The target is a glyoxalase/fosfomycin resistance/dioxygenase domain-containing protein.

Target sequence: MASVSTYLNFARNTEDAFNYYKSVFGGEFFGNGFMRFKDIPPAPGAPPLADGDKDLIMHVELRILNSHSLMGTDAPESMGFKVNFGNNQYINLQPDTRAETDKLFAALSSGGEVTMPLQEMFWGDYFGSCTDQFGVQWMFNCNQK

Starting minibinder sequence: ESLFERLSEKNKKKFLKKQKEAYKAYVKESKENPEKPLIYFSRMSLILFYEIIKLLKEEKEAQ

Co-folded model of the target and the binder:
């Protein structure tokens, strides 16, 4: 069956982000939880894994809401990466009720930035947006009246 | 115990072969596209994760 997932890169805080998302959304990590760079032997020809990088997340996958997966990988500067956070992408959440919307909005905006306060818009929907503490952008559109 | 260490010796060899190929591709494509390294790194990470999961599932089904 066809599916869609959201793949997130963080410099070094994928574990903290995904533990947080699990606390917000619930759900279960796919596979055996976090796979770390130290969990597989080094590839032939690869530079040695720095001690500070060995516990970083190679892959994590969290199923949220009914059927959507968040996925993540650490891409630290110590491995030569630069993660940039843009303004052009949002994860859109459409909860069934205003109460659920309030709960998710409060949780995801905590420690982050409210970019548009949750409020009833002139077309009747309950809308808001935030950037979470890890730099991920969320928008909320609840059409319950 | 890591997911790799749970594999049979036969499947550890299969995984290491896949890893060698994936890393080689990552190195080549990152050199060819130096401004876009994240996608090749993420792709390698995803491929290797799913290879381990696939091999563990095959061992479980073969029992």
């Amino acid at each position: 069956m066809a599916s869609v997932s959201t793949y997130l890169n963080f410099a070094r805080n994928t574990e903290d982000a995904f533990n947080y998302y699990k606390s917000v959304f619930g759900g279960e990590f796919f596979g055996n939880g976090f796979m770390r760079f130290k969990d597989i032997p080094p590839a032939p020809g690869a530079p040695p894994l720095a001690d500070g990088d060995k516990d970083l997340i190679m892959h994590v996958e969290l199923r949220i809401l009914n059927s959507h997966s968040l996925m993540g990988t650490d891409a630290p500067e110590s491995m030569g990466f630069k993660v940039n956070f843009g303004n052009n992408q949002y994860i859109n959440l459409q909860p069934d009720t205003r109460a659920e919307t309030d709960k998710l909005f409060a949780a995801l905006s905590s420690g982050g930035e409210v970019t548009m306060p949750l409020q009833e818009m002139f077309w009747g929907d309950y809308f808001g947006s935030c950037t979470d503490q890890f730099g991920v952008q969320w928008m909320f559109n609840c059409n319950q009246k | 115990e890591s997911l790799f260490e749970r594999l049979s010796e036969k499947n550890k060899k299969k995984f290491l072969k896949k890893q060698k190929e994936a890393y080689k591709a990552y190195v080549k494509e990152s050199k060819e596209n130096p401004e876009k390294p994240l996608i090749y790194f993420s792709r390698m990470s995803l491929i290797l994760f799913y290879e381990i999961i696939k091999l563990l599932k095959e061992e479980k089904e073969a029992q």

All structures and effects on binding described here come from computational prediction rather than laboratory measurement.

## Variant 1: Ser42→Asn

What does the binder swap Ser42→Asn do to binding?

Result: It strengthens predicted binding, and this variant becomes the parent sequence. On the binder's second helix, Asn42 rests against target Tyr7 and hydrogen-bonds to target Asn9, just as serine does. The longer amide may reach these partners with better geometry, though the contacts alone do not explain the gain.

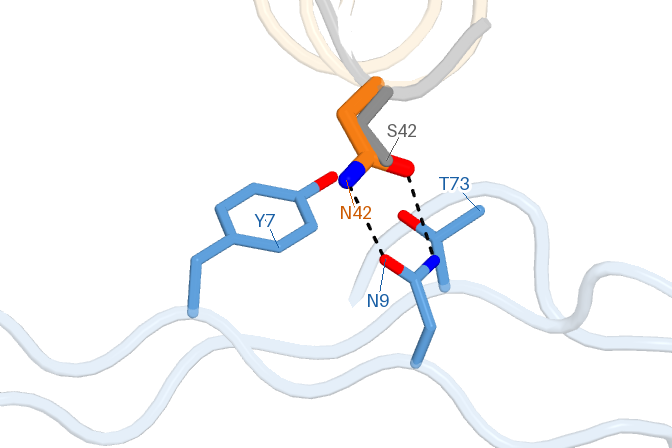
Ser42→Asn is shown with the old side chain in gray, the new one in orange, and target Tyr7, Asn9 and Thr73 in blue. Dashes in these pictures mark polar contacts in a single prediction; the text follows the consensus of the predictions, so the two can differ.

## Variant 2: Leu3→Met

Is the Leu3→Met variant predicted to bind the target more strongly?

Result: No, it appears comparable in the model, so leucine stays. In the binder's N-terminal loop, methionine keeps the contacts with target Asn32 and Met35 but loses target Asp39, as does the backbone hydrogen bond from binder Phe4. These losses seem tolerable here.

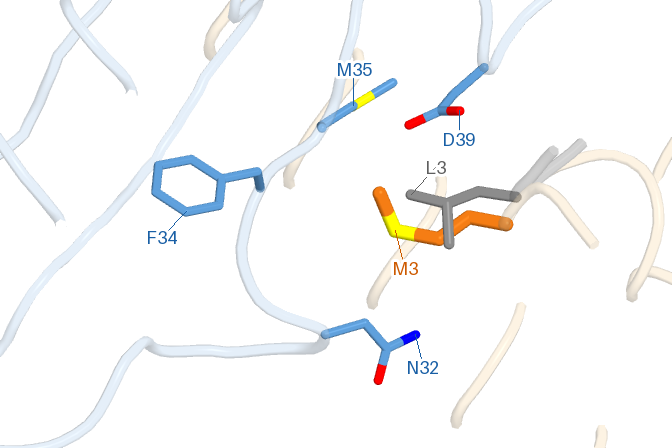
Leu3→Met is shown beside target Asn32, Met35 and Asp39.

## Variant 3: Phe15→Asn

Does Phe15→Asn help or harm binding?

Result: It harms predicted binding severely and is dropped. Phe15, on the binder's first helix, lies against target Ile40. With asparagine, the model cannot place the binder reliably, plausibly because a small polar group cannot replace the ring's hydrophobic packing.

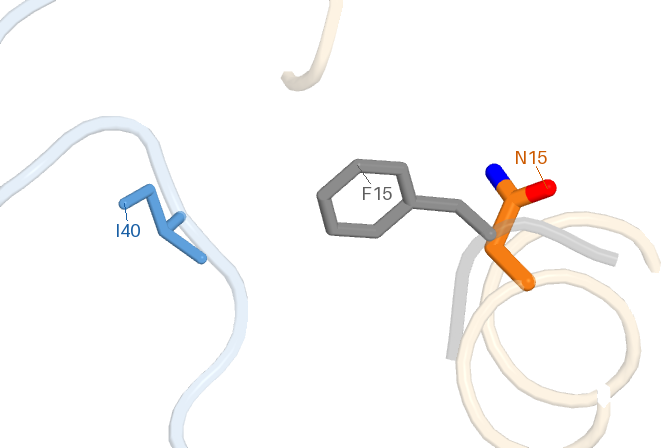
Phe15→Asn appears next to target Ile40.

## Variant 4: Gln19→Ser

Is the Gln19→Ser variant a stronger binder?

Result: No, it is predicted to be weaker, so glutamine stays. From the binder's first helix, Gln19 hydrogen-bonds to the backbone of target Pro41 and contacts target Ala43. Serine only grazes target Ala43 and Pro44, which suggests it is too short to engage this loop.

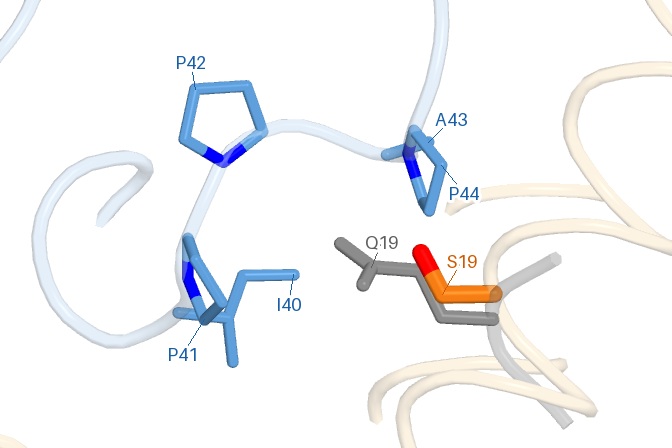
Gln19→Ser is shown with the target loop from Ile40 to Pro44.

## Variant 5: Gln19→His

What does Gln19→His do to binding?

Result: It weakens predicted binding and is not kept. Histidine preserves glutamine's contacts and adds target Ile40 and Pro42. Elsewhere, however, binder Leu3 loses target Met35 and Asp39, and binder Phe4 loses its backbone hydrogen bond. Accommodating the ring may shift how the binder sits.

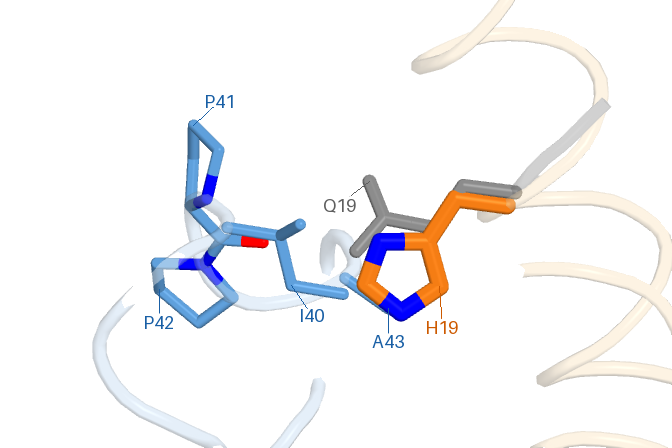
Gln19→His appears alongside target residues Ile40 to Ala43.

## Variant 6: Ser45→Ala

Is the Ser45→Ala variant predicted to bind more strongly?

Result: No, its predicted binding is comparable, and the parent sequence stands. Both side chains touch target Met58 from the binder's second helix, so the serine hydroxyl seems to contribute little.

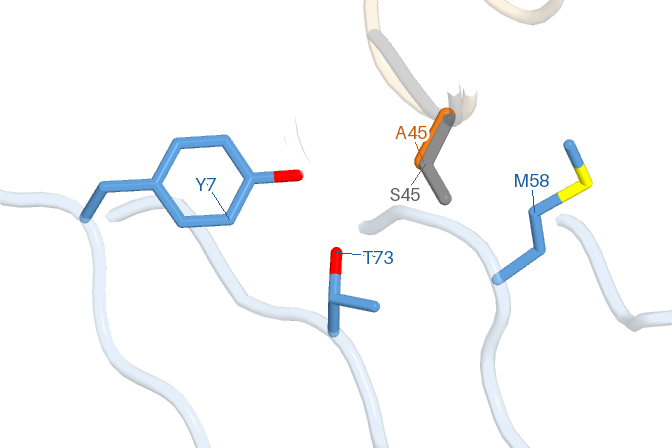
Ser45→Ala is shown with target Tyr7, Met58 and Thr73.

## Variant 7: Asn42→Trp

Does Asn42→Trp help or harm binding?

Result: It greatly harms modelled binding, so asparagine stays. Tryptophan still meets target Tyr7 but gives up the hydrogen bond to target Asn9. Serine and asparagine both make that bond, suggesting that this spot on the target's strand suits a compact polar group better than a bulky ring.

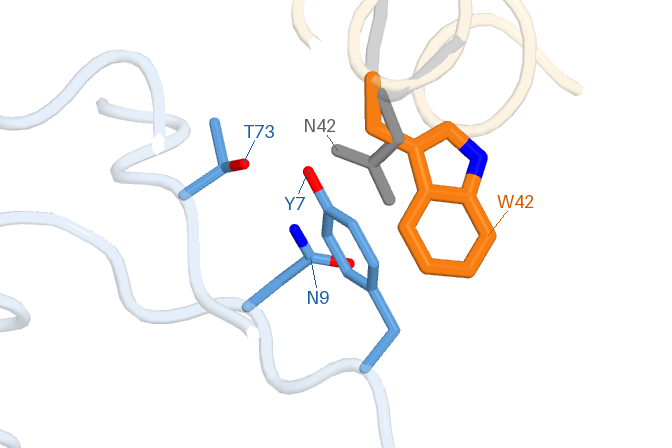
Asn42→Trp appears beside target Tyr7, Asn9 and Thr73.

## Variant 8: Gln19→Leu

Is the Gln19→Leu variant a stronger binder?

Result: No, it is expected to bind about as well, and glutamine remains. Leucine loses the hydrogen bond but nestles against target Pro41 and Ala43. Hydrophobic contact with these nonpolar residues can apparently stand in for the bond.

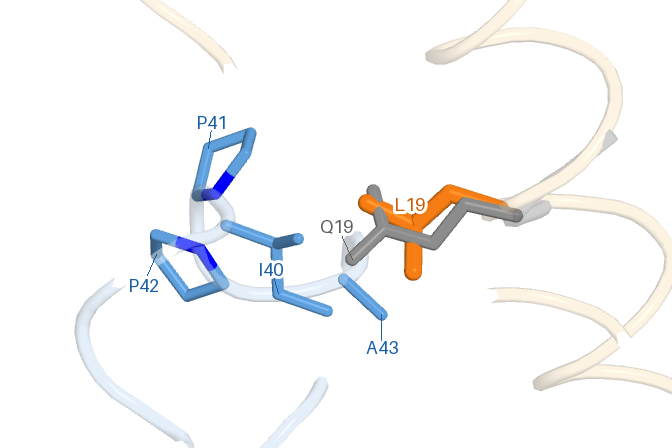
Gln19→Leu is drawn with target residues Ile40 to Ala43.

## Variant 9: Gln19→Lys

What does Gln19→Lys do to binding?

Result: It weakens computed binding and is set aside. Like histidine, lysine keeps the bond to target Pro41 and adds target Ile40 and Pro42, while binder Leu3 and Phe4 lose contacts with target Asp39. Serine, histidine and lysine all bring binder Lys20 against target Pro44, whereas leucine does not, which may signal a less favorable seating of the loop.

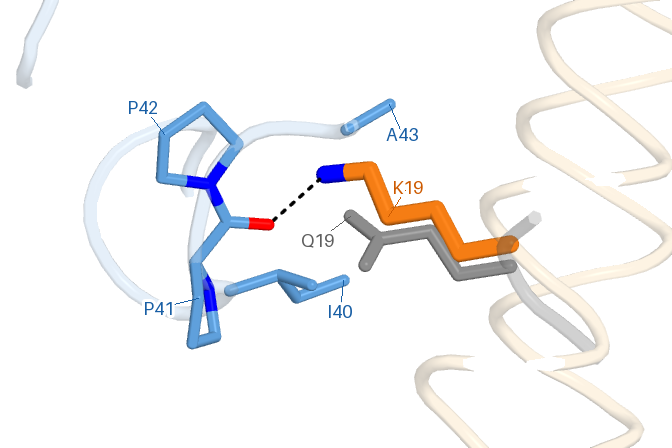
Gln19→Lys is shown beside target residues Ile40 to Ala43.

## Variant 10: Leu46→Pro

Is the Leu46→Pro variant predicted to bind more strongly?

Result: No, it is predicted to bind far more weakly and is discarded. Binder Leu46 only brushes target Tyr7, His59 and Met71, yet the proline variant yields no dependable model of the complex. Proline lacks the backbone NH that helical hydrogen bonding needs, so it probably disrupts the second helix.

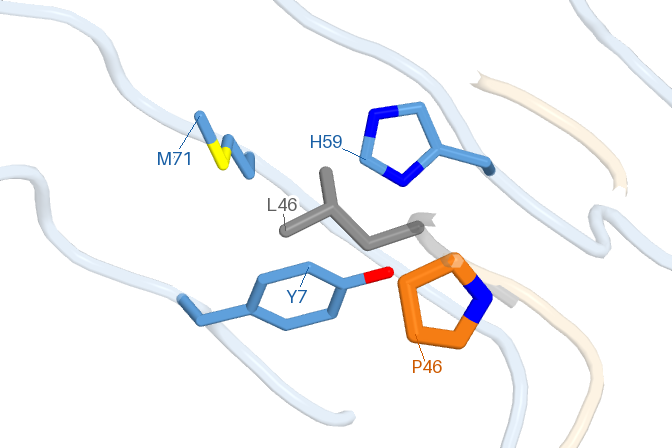
Leu46→Pro appears with target Tyr7, His59 and Met71.

## Variant 11: Tyr23→Thr

Does Tyr23→Thr help or harm binding?

Result: Neither, according to the prediction, so tyrosine stays. On the binder's first helix, Tyr23 touches target Ala43 and Ala46, while threonine reaches only the former. The outer contact seems dispensable.

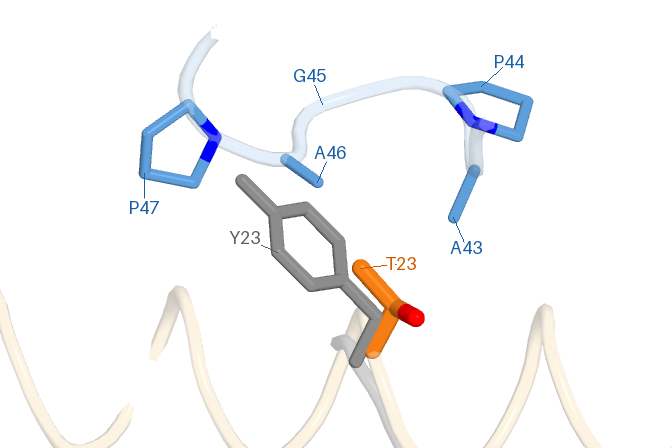
Tyr23→Thr is shown with the target loop from Ala43 to Pro47.

## Variant 12: Tyr23→Trp

Is the Tyr23→Trp variant a stronger binder?

Result: No, it is modelled to bind about as well, and the parent sequence is unchanged. Tryptophan keeps both alanine contacts and extends to target Pro47. Since smaller and larger side chains fare alike, this stretch of target loop probably offers little reward for extra coverage.

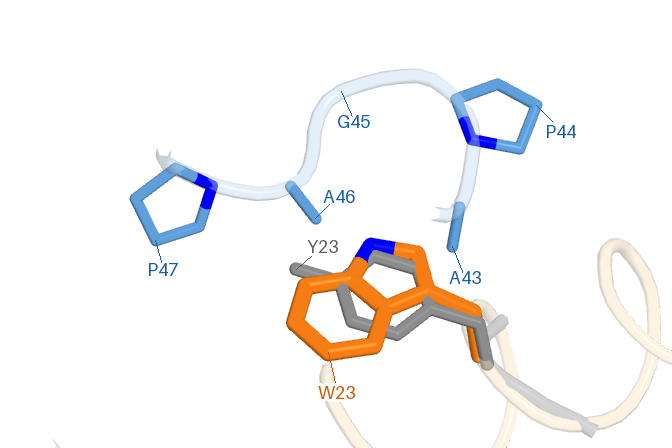
Tyr23→Trp is drawn beside target residues Ala43 to Pro47.

## Variant 13: Leu38→Tyr

What does Leu38→Tyr do to binding?

Result: It sharply weakens predicted binding, so leucine stays. Early in the binder's second helix, Leu38 leans on target Phe81. Tyrosine keeps that contact, adds target Asn9, Ala75 and Val83, and hydrogen-bonds to the target backbone at Lys82 and Val83. These contacts do not explain the decline, though fitting the larger ring might strain the interface.

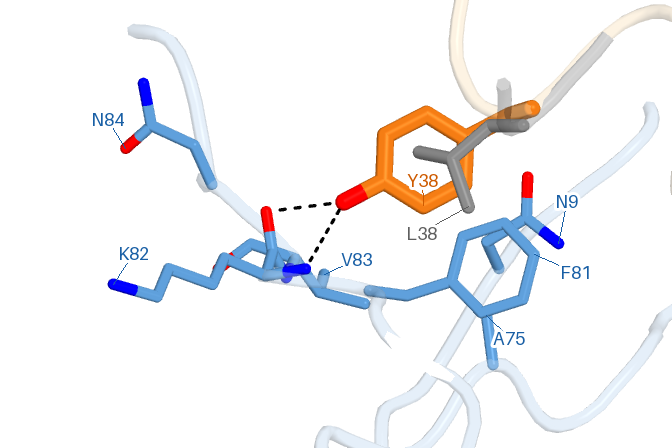
Leu38→Tyr appears among target Asn9, Ala75, Phe81, Lys82 and Val83.

## Variant 14: Ile53→Asn

Is the Ile53→Asn variant predicted to bind more strongly?

Result: Yes, it appears stronger in the model and becomes the parent sequence. On the binder's second helix, Ile53 sits against target Gly31 and Asn32. Asparagine hydrogen-bonds to both the backbone and side chain of target Asn32, so an amide likely suits this polar loop better than a hydrocarbon. New hydrogen bonds also join binder Arg6 to target Asn32, the binder's Leu3 backbone to target Asp39, and its Asn42 backbone to target Tyr7.

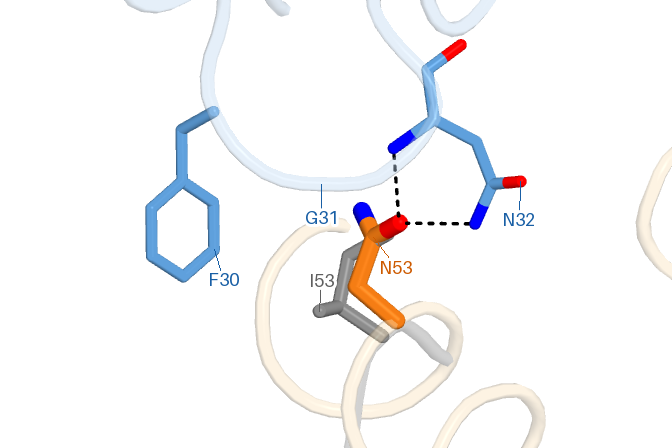
Ile53→Asn is shown with target Phe30, Gly31 and Asn32.

## Variant 15: Ser45→Ala with Asn53

With binder Asn53 in place, does Ser45→Ala help or harm binding?

Result: Neither, as predicted binding holds steady, and serine remains. Alanine again preserves the contact with target Met58, and the new hydrogen bonds elsewhere seem to make the hydroxyl no more important.

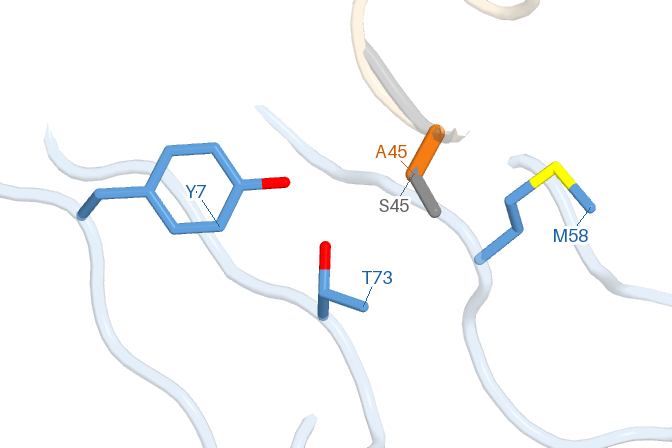
Ser45→Ala appears beside target Tyr7, Met58 and Thr73.

## Variant 16: Leu46→Arg

Is the Leu46→Arg variant a stronger binder?

Result: Yes, it is predicted to be stronger and becomes the parent sequence. By this stage binder Leu46 rests against target His59 and Met71. Arginine keeps both contacts, and binder Leu38 gains one with target Asn9. Unlike proline, arginine suits a helix, and its positive charge may complement nearby target Glu61, although no salt bridge is modelled.

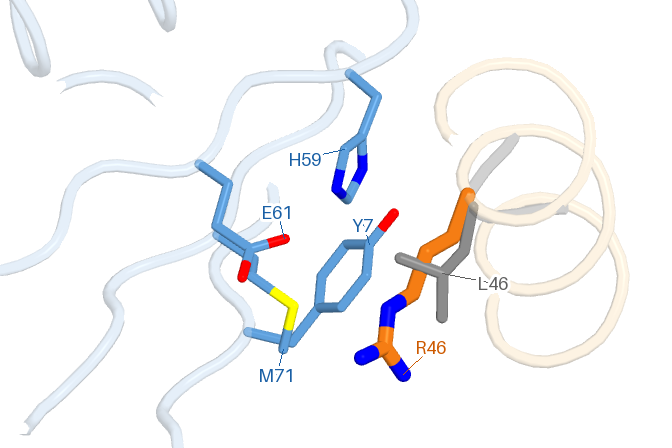
Leu46→Arg is drawn with target Tyr7, His59, Glu61 and Met71.

## Variant 17: Ser45→Ala with Arg46

What does Ser45→Ala do to binding next to binder Arg46?

Result: Nothing notable happens to predicted binding, so serine stays. The contact with target Met58 persists, while a backbone hydrogen bond between binder Leu3 and target Asp39 disappears at no evident cost. Either small side chain seems adequate.

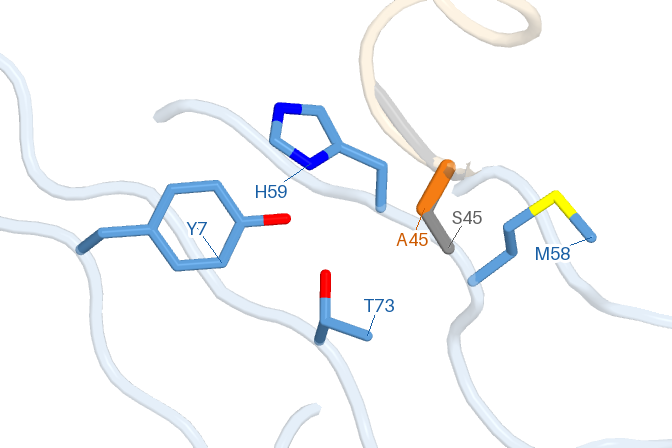
Ser45→Ala is shown with target Tyr7, Met58, His59 and Thr73.

## Variant 18: Leu3→Tyr

Is the Leu3→Tyr variant predicted to bind more strongly?

Result: No, its computed binding is comparable, and leucine remains. Tyrosine keeps leucine's packing partners, adds target Phe34, and hydrogen-bonds to the target backbone at Asn32 and Phe34. However, one backbone hydrogen bond to target Asp39 is lost, as is the bond from binder Arg6 to target Asn32. The gains and losses may cancel.

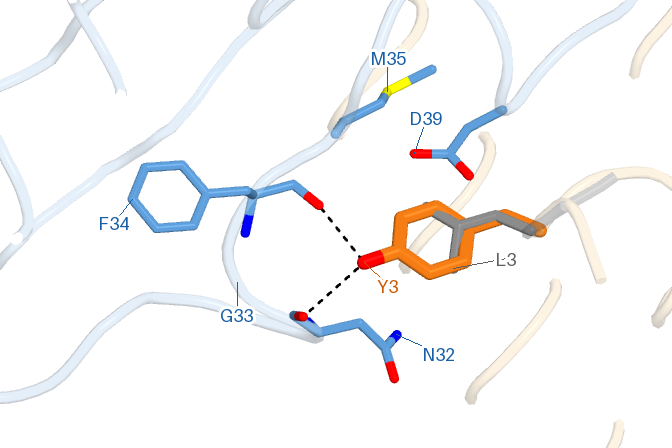
Leu3→Tyr appears with target Asn32, Phe34, Met35 and Asp39.

## What the predictions favor

The best design is variant 16, which carries Ser42→Asn/Leu46→Arg/Ile53→Asn. It is predicted to bind far more strongly than the starting design, and its interface is modelled with confidence.

Final sequence: ESLFERLSEKNKKKFLKKQKEAYKAYVKESKENPEKPLIYFNRMSRILFYEINKLLKEEKEAQ

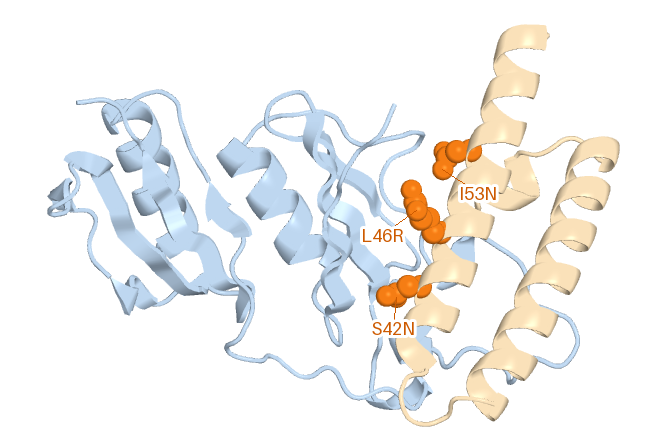
The final complex is shown with the target in pale blue, the binder in pale orange, and the side chains that differ from the start as orange spheres.

The binder's second helix carries much of the interface. There the predictions favor a compact amide at position 42 facing target Tyr7 and Asn9, arginine over leucine at 46 beside target His59 and Met71, and a hydrogen-bonding amide at 53 for target Asn32. Aromatic residues pack around them: binder Phe41 meets target Phe37 and Phe81, while binder Phe49 and Tyr50 meet target Phe30. No swap tests these three, so their importance is inferred from contacts alone.

The predictions also favor keeping the binder's hydrophobic Phe15 against target Ile40 and its Leu38 against target Phe81, with glutamine or leucine at binder position 19. Binder positions 3, 23 and 45 accept the swaps tried without notable gain.

On the binder, the predictions argue most strongly against asparagine at 15, bulky aromatics at 38 or 42, and proline at 46, and also against serine, histidine or lysine at 19. Extra contacts alone do not ensure stronger predicted binding: this target appears to prefer side chains that match its local size and polarity while leaving the rest of the interface seated.